The binder covered a largely helical face of its target, a roadblock/LC7 domain-containing protein from Micromonospora. Small and nonpolar side chains made up much of this surface, with polar and charged ones on the same helices and on neighboring loops.

The target sequence was: MHVDTVMDTELRRLRRRRPEVAGTVLGGRDGMLISSDLPTTDATHLAALAAVSFGVGHQVAHTVRGGGFRESVVHTATGSVVTYPAGRHALLTLVTGADADLEALHVEARAVAERAGSAFDSQRVAVGATP

The starting design, a 94-residue minibinder, was: GKLDSSDLVKDLLVYGLKAPNGLTDDKYIKREKKKMKKYSKEDPEVLDEKLKRLEKVLEKLKKLEKPNKFLVEIFAKAIEFVKEVKKEVEEEQQ

In silico complex, binder last:
Amino acid sequence: MHVDTVMDTELRRLRRRRPEVAGTVLGGRDGMLISSDLPTTDATHLAALAAVSFGVGHQVAHTVRGGGFRESVVHTATGSVVTYPAGRHALLTLVTGADADLEALHVEARAVAERAGSAFDSQRVAVGATP
Amino acid sequence: GKLDSSDLVKDLLVYGLKAPNGLTDDKYIKREKKKMKKYSKEDPEVLDEKLKRLEKVLEKLKKLEKPNKFLVEIFAKAIEFVKEVKKEVEEEQQ
């Protein structure tokens, strides 16, 4: 979807405020790509991977009776990939460098995820589309 | 149409986890099918919309220069599961 939206603005603002964030992807919980600052190939793969990661994480939280899913973190040799719930229908995924302070990042990223996700939820209602 | 029935993961886990490694038993699969059928009764378009969205994602994944075979298989299996539930709903309404 070719949209310059509140969601696009939120992702750009996060990148500017958090230089340790090398990439952002907002995707549907069904794996559909909504918005990203990464090349289309990478963004498409990450949106689908985020949906899988969320689902596995949700089942893990349920299995251990840990309440709701909060975030998924994959540490790699060069940094981290973190996925957060974004509103009711979306997921925010961040790619970070090796030196990221994840505790500080989680606080801001959760707020960004809620704002971007709420905007996506509102856009779906305004168009009259069902999920 | 606003129910969590559009959650990709339940579809992927039910179908993918039942595949050769046997992680999910038949009782869990029956329960997830019942949930999808309930959502379909509340919103008759929910399964068709779910299929359209899953098929769009699968198409995009396949069109990438180097498609990720793991993701392609997972989404294909999720689509198969939803189609199976849709067929069962249609047969139960006859």
């Amino acid at each position: 979807m070719h949209v310059d939206t509140v969601m696009d603005t939120e992702l750009r603002r996060l990148r500017r405020r958090r230089p340790e964030v090398a990439g952002t992807v907002l995707g549907g919980r069904d794996g559909m790509l909504i918005s990203s600052d990464l090349p289309t190939t990478d963004a498409t793969h990450l949106a689908a991977l985020a949906a899988v990661s969320f689902g596995v994480g949700h089942q893990v939280a349920h299995t251990v009776r840990g309440g709701g899913f909060r975030e998924s973190v994959v540490h790699t040799a060069t940094g981290s990939v973190v996925t957060y719930p974004a509103g009711r229908h979306a997921l925010l995924t961040l790619v970070t460098g090796a030196d990221a302070d994840l505790e500080a990042l989680h606080v801001e990223a959760r707020a960004v995820a809620e704002r971007a996700g709420s905007a996506f939820d509102s856009q779906r209602v305004a168009v009259g589309a069902t999920p | 149409g606003k129910l969590d029935s559009s959650d990709l993961v339940k579809d992927l886990l039910v179908y993918g986890l039942k595949a050769p490694n046997g992680l999910t038993d038949d009782k869990y699969i029956k329960r997830e099918k019942k949930k999808m059928k309930k959502y379909s009764k509340e919103d008759p378009e929910v399964l068709d919309e779910k299929l359209k969205r899953l098929e769009k994602v699968l198409e995009k994944l396949k069109k990438l220069e180097k498609p990720n075979k793991f993701l392609v298989e997972i989404f294909a299996k999720a689509i198969e599961f939803v189609k199976e539930v849709k067929k069962e709903v249609e047969e139960e309404q006859q």

All structures and binding effects described here were computed, and none was measured. Each step was made on the working design, the best found up to that point. Target residues are labelled as such, and all others belong to the binder.

The first step was K50Y+L64P. K50, in helix 3, had no steady contact with the target, while the loop residue L64 lay against target T41, T44 and H45. Under this pair, predicted affinity rose, and both mutations were kept. Y50 made no lasting contact and P64 only grazed target T41, but the binder shifted, bringing L13, V14 and F70 against target A51, G55 and L49, respectively. The new seating may explain the gain, which could not be assigned to either mutation.

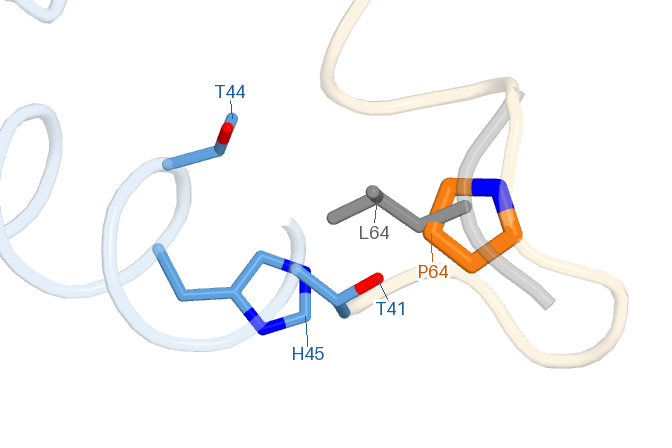
L64P beside target T41, T44 and H45, with the old side chain in gray, the new one in orange and target residues in blue. The close-ups each come from a single predicted structure, whose polar contacts are dashed; the text goes by what most predictions agree on, which may be fewer bonds.

Next, P64Q replaced the proline that grazed target T41. The mutation appeared favorable to modelled binding and was retained. Q64 hydrogen-bonded to target T41 and rested against both it and target T44. An amide probably suited this spot because it could pair with a threonine hydroxyl, as neither leucine nor proline side chains can.

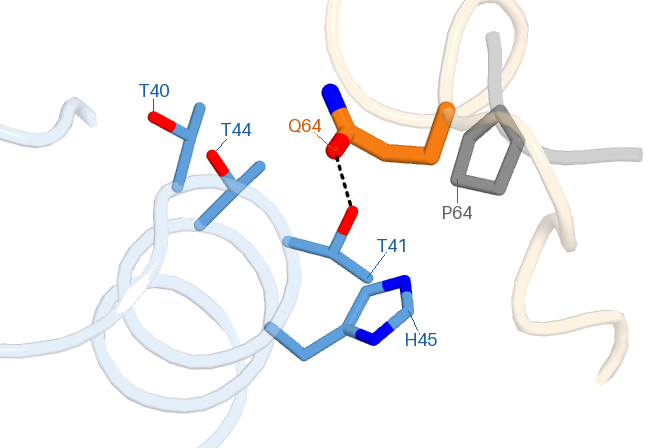
P64Q with target T40, T41, T44 and H45.

K56D+F70M altered a lysine lying against target M32 and a helix 4 phenylalanine lying against target L49. With the pair in place, the target was expected to be held about as tightly, so the working design stood. D56 lost the contact and M70 only brushed target L49, suggesting that neither original contact was decisive.

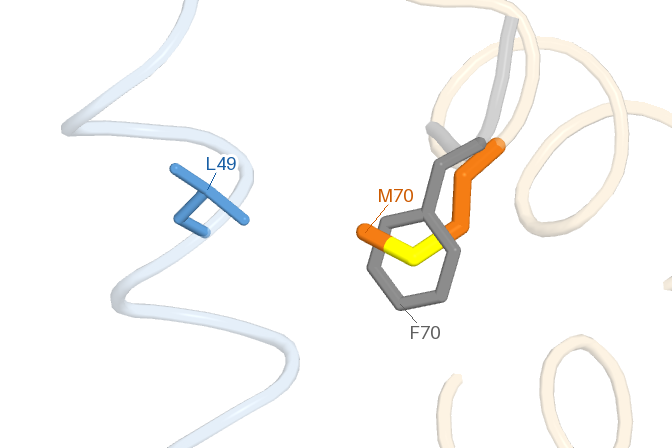
F70M beside target L49.

F75Y added a hydroxyl to a helix 4 ring that rested on target A48. Predicted affinity went up, and the mutation was carried forward. Y75 kept that contact and formed a hydrogen bond to the backbone of target D30. The likely advantage was a polar anchor obtained without giving up the ring's packing.

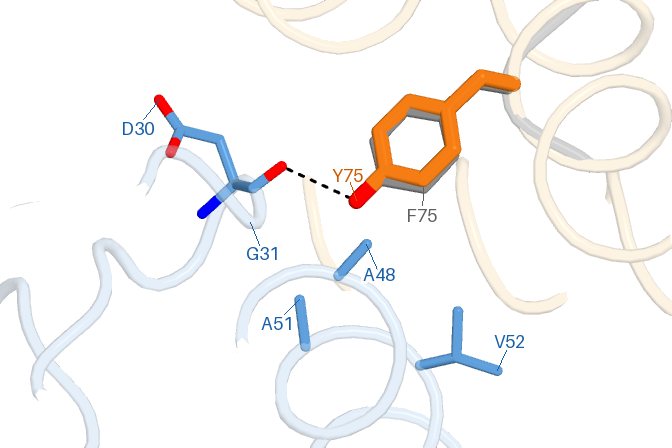
F75Y among target D30, G31, A48, A51 and V52.

The following step was K10N+E49Y+N68L. K10, in helix 1, touched target F54, G55 and H58; E49, in helix 3, had no steady partner; and the loop residue N68 touched target H45. The combination seemed to favor computed binding and joined the working design. Of the lysine's contacts, N10 kept only target F54, while L68 remained on target H45. Y49 lay against target R124 and hydrogen-bonded to it, and V9, L13 and Y50 each reached target D30. Tyrosine offers arginine both a flat surface and a hydroxyl, a plausible source of the gain, although no mutation was isolated.

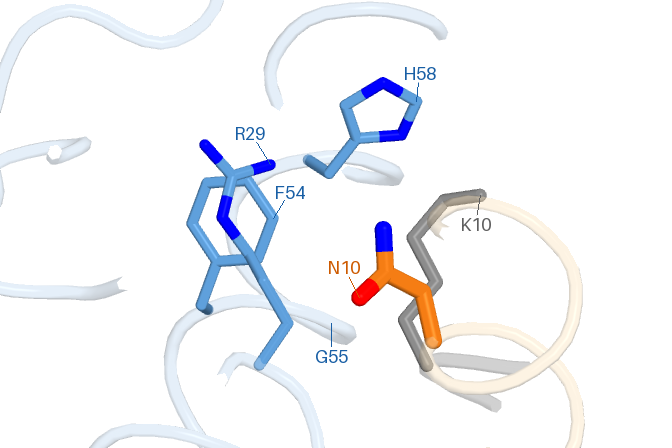
K10N with target R29, F54, G55 and H58.

T24A changed a loop residue with no regular partner on the target. The altered binder was predicted to hold the target about equally well and was set aside. A24 was likewise unengaged, which probably explained the indifference, although N10 picked up a contact with target G55.

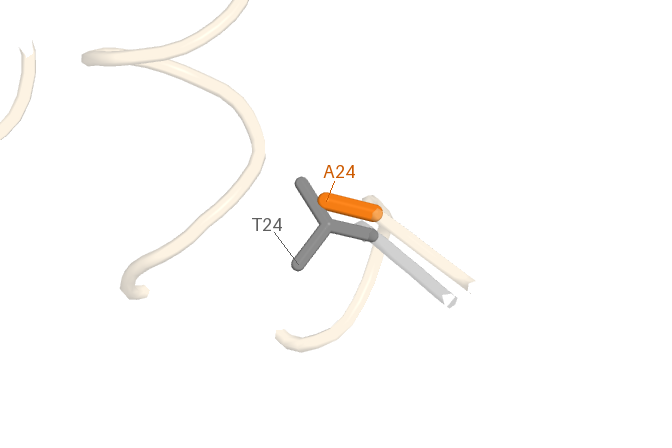
T24A, with no target residue near enough to be drawn.

In R53K+F70R, the original helix 3 arginine lay against target D30 and M32 and formed a salt bridge with the aspartate, while F70 touched target L49. Under these mutations, predicted affinity fell, and they were discarded. K53 still touched target D30 but lacked the bridge and the methionine contact, and R70 found no steady partner. Positive charge alone may not have replaced arginine's reach and broad guanidinium group, though F70R could also have contributed.

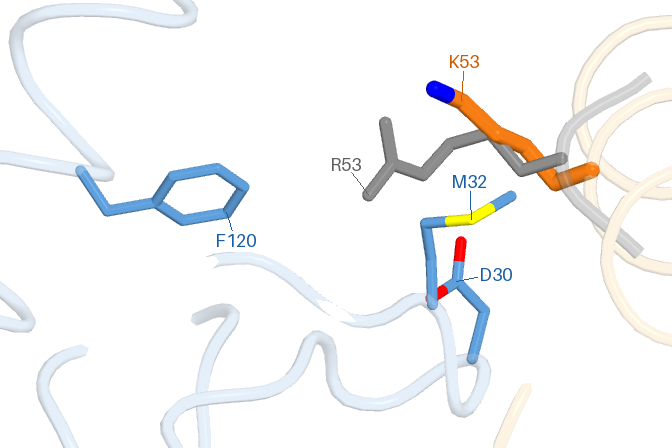
R53K near target D30, M32 and F120.

R53L+L68Q replaced the same bridging arginine, together with the leucine on target H45. The pair appeared strongly unfavorable to modelled binding and was rejected. Q68 maintained the histidine contact, whereas L53 scarcely reached target D30, and a salt bridge between D4 and target R88 also disappeared. Leucine cannot compensate a carboxylate's charge, making position 53 the likelier cause.

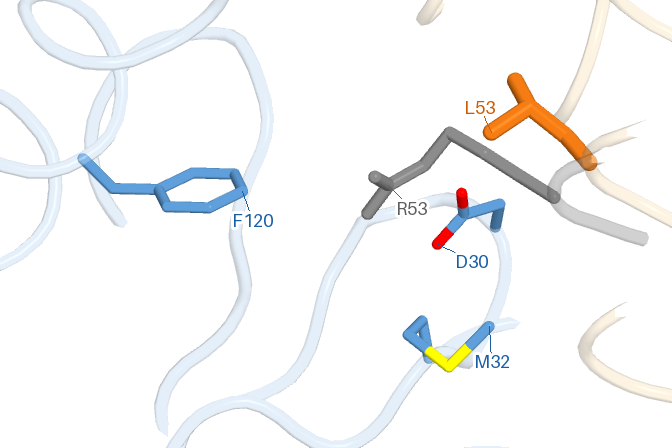
R53L near target D30, M32 and F120.

E45G removed a helix 3 side chain that had no steady target contact. Were it adopted, the target was expected to be held about as tightly, and the working design was left alone. G45 made no contact either. Glycine often destabilizes helices, but no such cost was evident here.

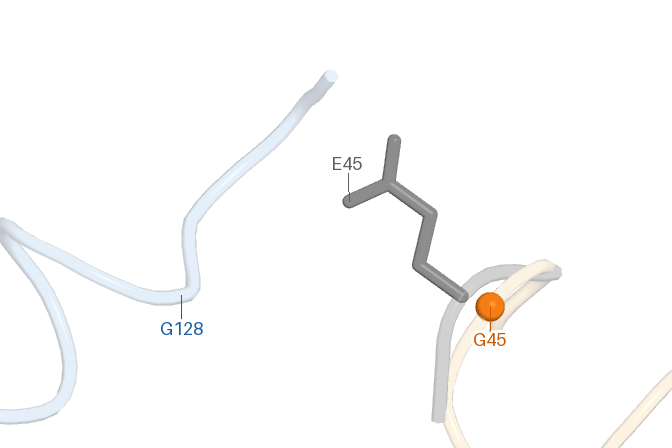
E45G with target G128.

D11T+R53H+Q64V came next. D11 grazed target Q59, R53 bridged to target D30, and Q64 hydrogen-bonded to target T41 while also touching target T44 and H45. Computed affinity went down, and the set was dropped. T11 had no lasting contact. H53 and V64 both preserved their predecessors' packing, but H53 offered a hydrogen bond in place of the salt bridge, and V64 lost the bond to the threonine. This suggested that polar interactions mattered beyond simply filling the space, although their separate costs were unknown.

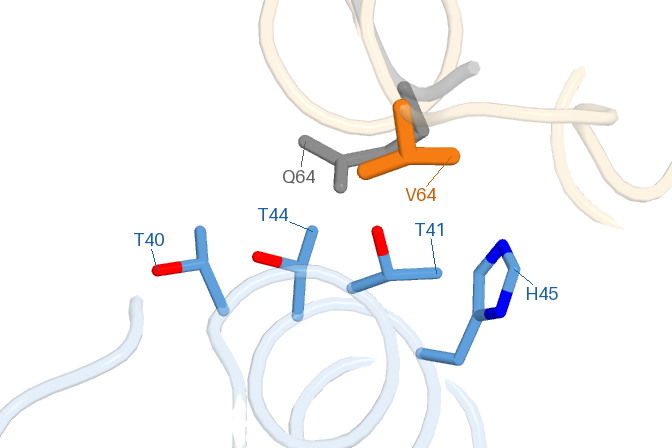
Q64V with target T40, T41, T44 and H45.

L13F+Y49A+R53L changed the helix 1 leucine on target D30 and A51, the tyrosine bonded to target R124, and the bridging arginine. Together they seemed highly unfavorable to predicted binding and were not kept. F13 added a contact with target V52, but A49 lost target R124 and L53 touched target D30 without a bridge. Any extra packing was probably outweighed by the lost polar anchors.

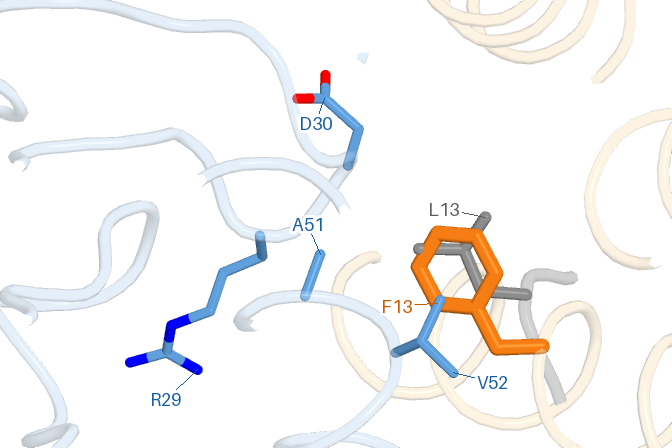
L13F among target R29, D30, A51 and V52.

L13V, alone, shortened the side chain that rested on target D30 and A51. With valine there, the target was predicted to be held more weakly, so leucine stayed. V13 touched target V52 instead, and Y50 lost contact with target D30 while Y75 came to rest against it. Leucine's greater reach probably fitted the site better, and valine's lower helix propensity may have added to the cost.

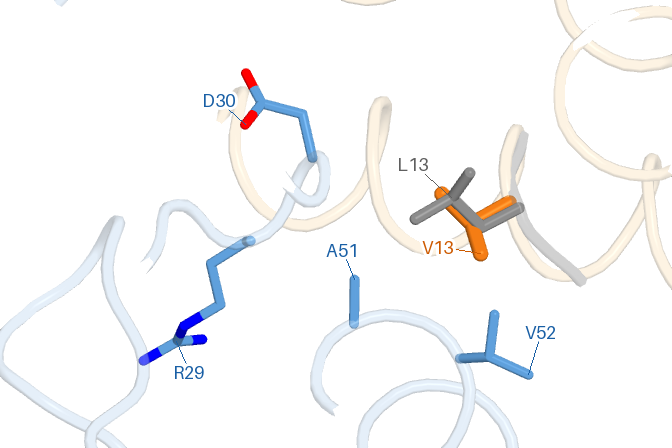
L13V among target R29, D30, A51 and V52.

S6A+V82A replaced a helix 1 serine hydrogen-bonded to the backbone of target R88 and a helix 4 valine with no steady target contact. Under the pair, predicted affinity increased, and both entered the working design. A6 settled against target R29, D7 formed a salt bridge to that arginine, and N10 hydrogen-bonded to its side chain and backbone. Giving up the serine's bond may have let helix 1 gather around target R29, although an indirect effect of V82A could not be excluded.

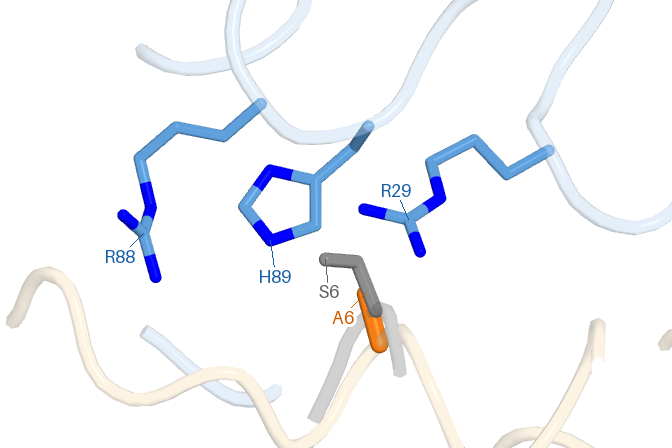
S6A with target R29, R88 and H89.

R53Q+Y75L altered the arginine bridging to target D30 and the tyrosine that by then hydrogen-bonded to the backbones of target D30 and A48. The step appeared very unfavorable to computed binding and was rejected. Q53 hydrogen-bonded to target D30 but carried no charge, L75 lost steady contact, and the polar links from D7 and N10 to target R29 vanished. The size of the loss probably reflected a general loosening around this target loop.

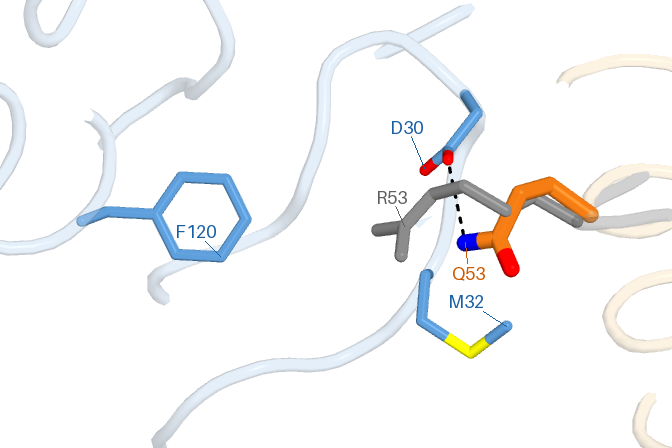
R53Q near target D30, M32 and F120.

Y49W+L71M exchanged the tyrosine on target R124 and a helix 4 leucine on target A48 and L49. Were the pair adopted, a weaker hold was expected, so it was set aside. M71 kept the leucine's contacts, but W49 left target R124 and only brushed target H89 and V127. Hydrogen bonds from N10 and Y75 to the backbones of target R29 and A48, respectively, were also lost. The missing tyrosine hydroxyl was one plausible cause.

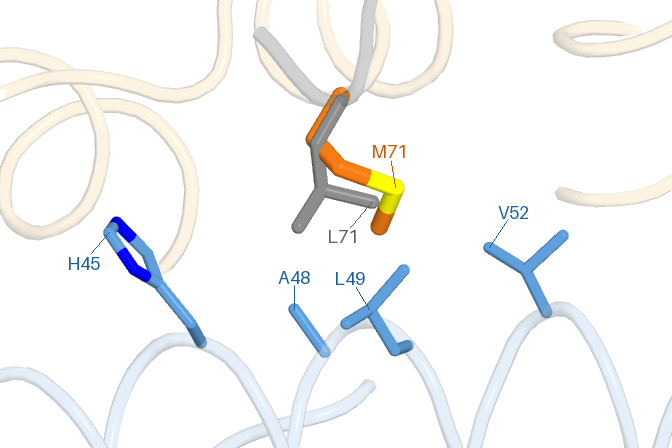
L71M with target H45, A48, L49 and V52.

L54I+L61I changed two helix 3 leucines, the first grazing target D30 and the second resting on target A48. Predicted affinity held roughly steady, and the working design was unchanged. I54 still grazed target D30, while I61 lightly touched target T44, H45 and A48. The backbone of L68 gained a hydrogen bond to target H45 as Y75 lost its bond to target A48, so gains and losses may have cancelled.

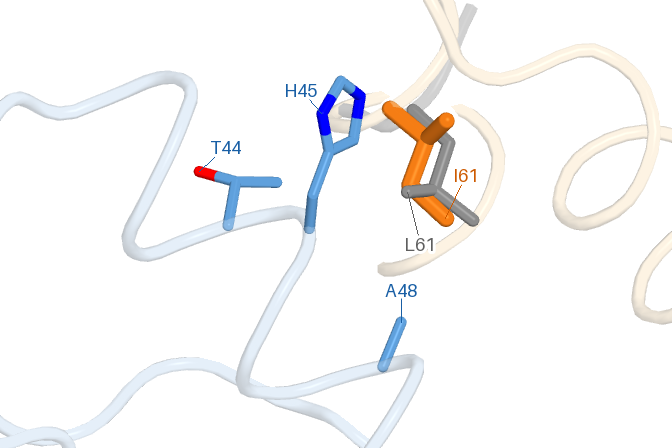
L61I with target T44, H45 and A48.

In G1V+L68F+I74M, the terminal glycine had no steady partner, L68 touched target H45, and I74 touched target V52. The set seemed unfavorable to modelled binding and was discarded. V1 remained unengaged, F68 reached target L49 as well as the histidine, and M74 stayed on target V52. Y75 lost its bond to the backbone of target A48, but that had happened without penalty in the preceding step, so the contacts did not clearly explain the decline.

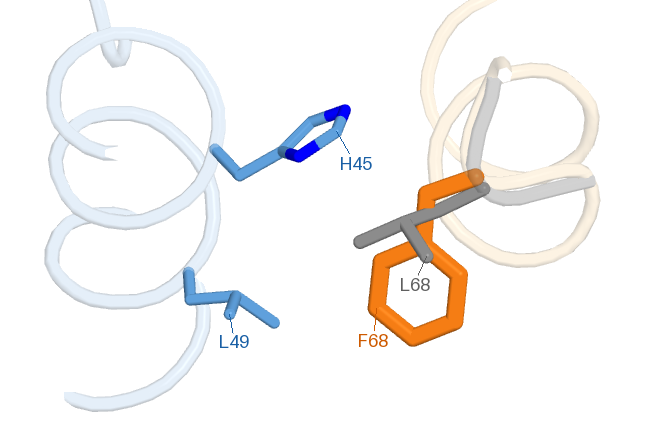
L68F beside target H45 and L49.

D4E lengthened an acidic loop residue that by then only brushed target R88. With it, the target was predicted to be held about as tightly, and aspartate was retained. E4 made no lasting contact, consistent with a position that contributed little at this stage.

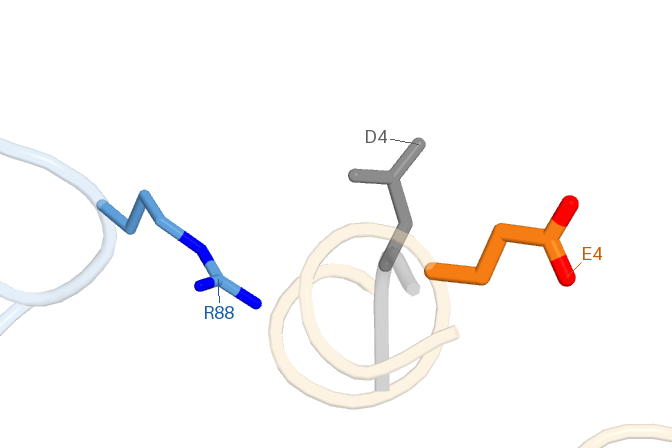
D4E beside target R88.

The best design overall was the one reached with S6A+V82A. It differed from the start by S6A+K10N+E49Y+K50Y+L64Q+N68L+F75Y+V82A and was predicted to bind far better, with a confidently modelled interface.

Its sequence was: GKLDSADLVNDLLVYGLKAPNGLTDDKYIKREKKKMKKYSKEDPEVLDYYLKRLEKVLEKLKKQEKPLKFLVEIYAKAIEFAKEVKKEVEEEQQ

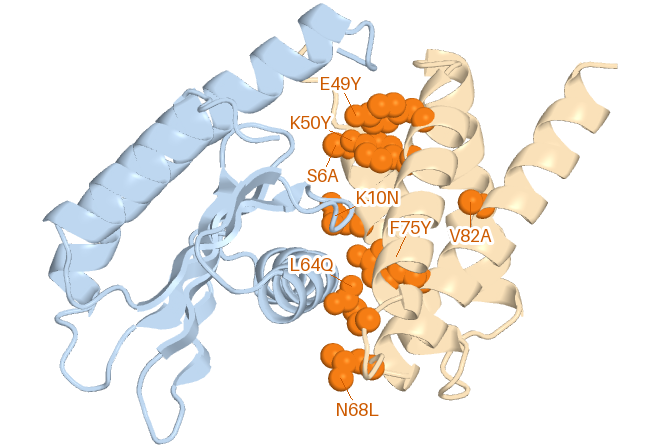
The whole final complex, with the target in pale blue, the binder in pale orange and side chains that differ from the start as orange spheres.

For this target, the predictions favored nonpolar packing secured by well-placed polar groups. L13, V14, L61, L71 and I74 covered the helical surface around target A48, L49, A51, V52 and G55, while V57 lay over target G31 and M32. Single mutations supported leucine over valine at 13, glutamine at 64 to bond with target T41, and tyrosine at 75 to reach the backbone of target D30. Combined mutations pointed to tyrosine at 49 against target R124, and to a small alanine at 6 alongside D7 and N10 around target R29.

The predictions also favored arginine at 53, opposite target D30. It was never changed alone, but every step that replaced it fared worse, most severely those introducing leucine or glutamine. The changes to avoid were therefore those that gave up this salt bridge or the tyrosine and glutamine hydrogen bonds, or shortened residue 13. Steps that included bulkier aromatic residues at 13, 49 or 68 also lowered predicted affinity, whereas the mutations tried at 4, 24 and 45 made little difference.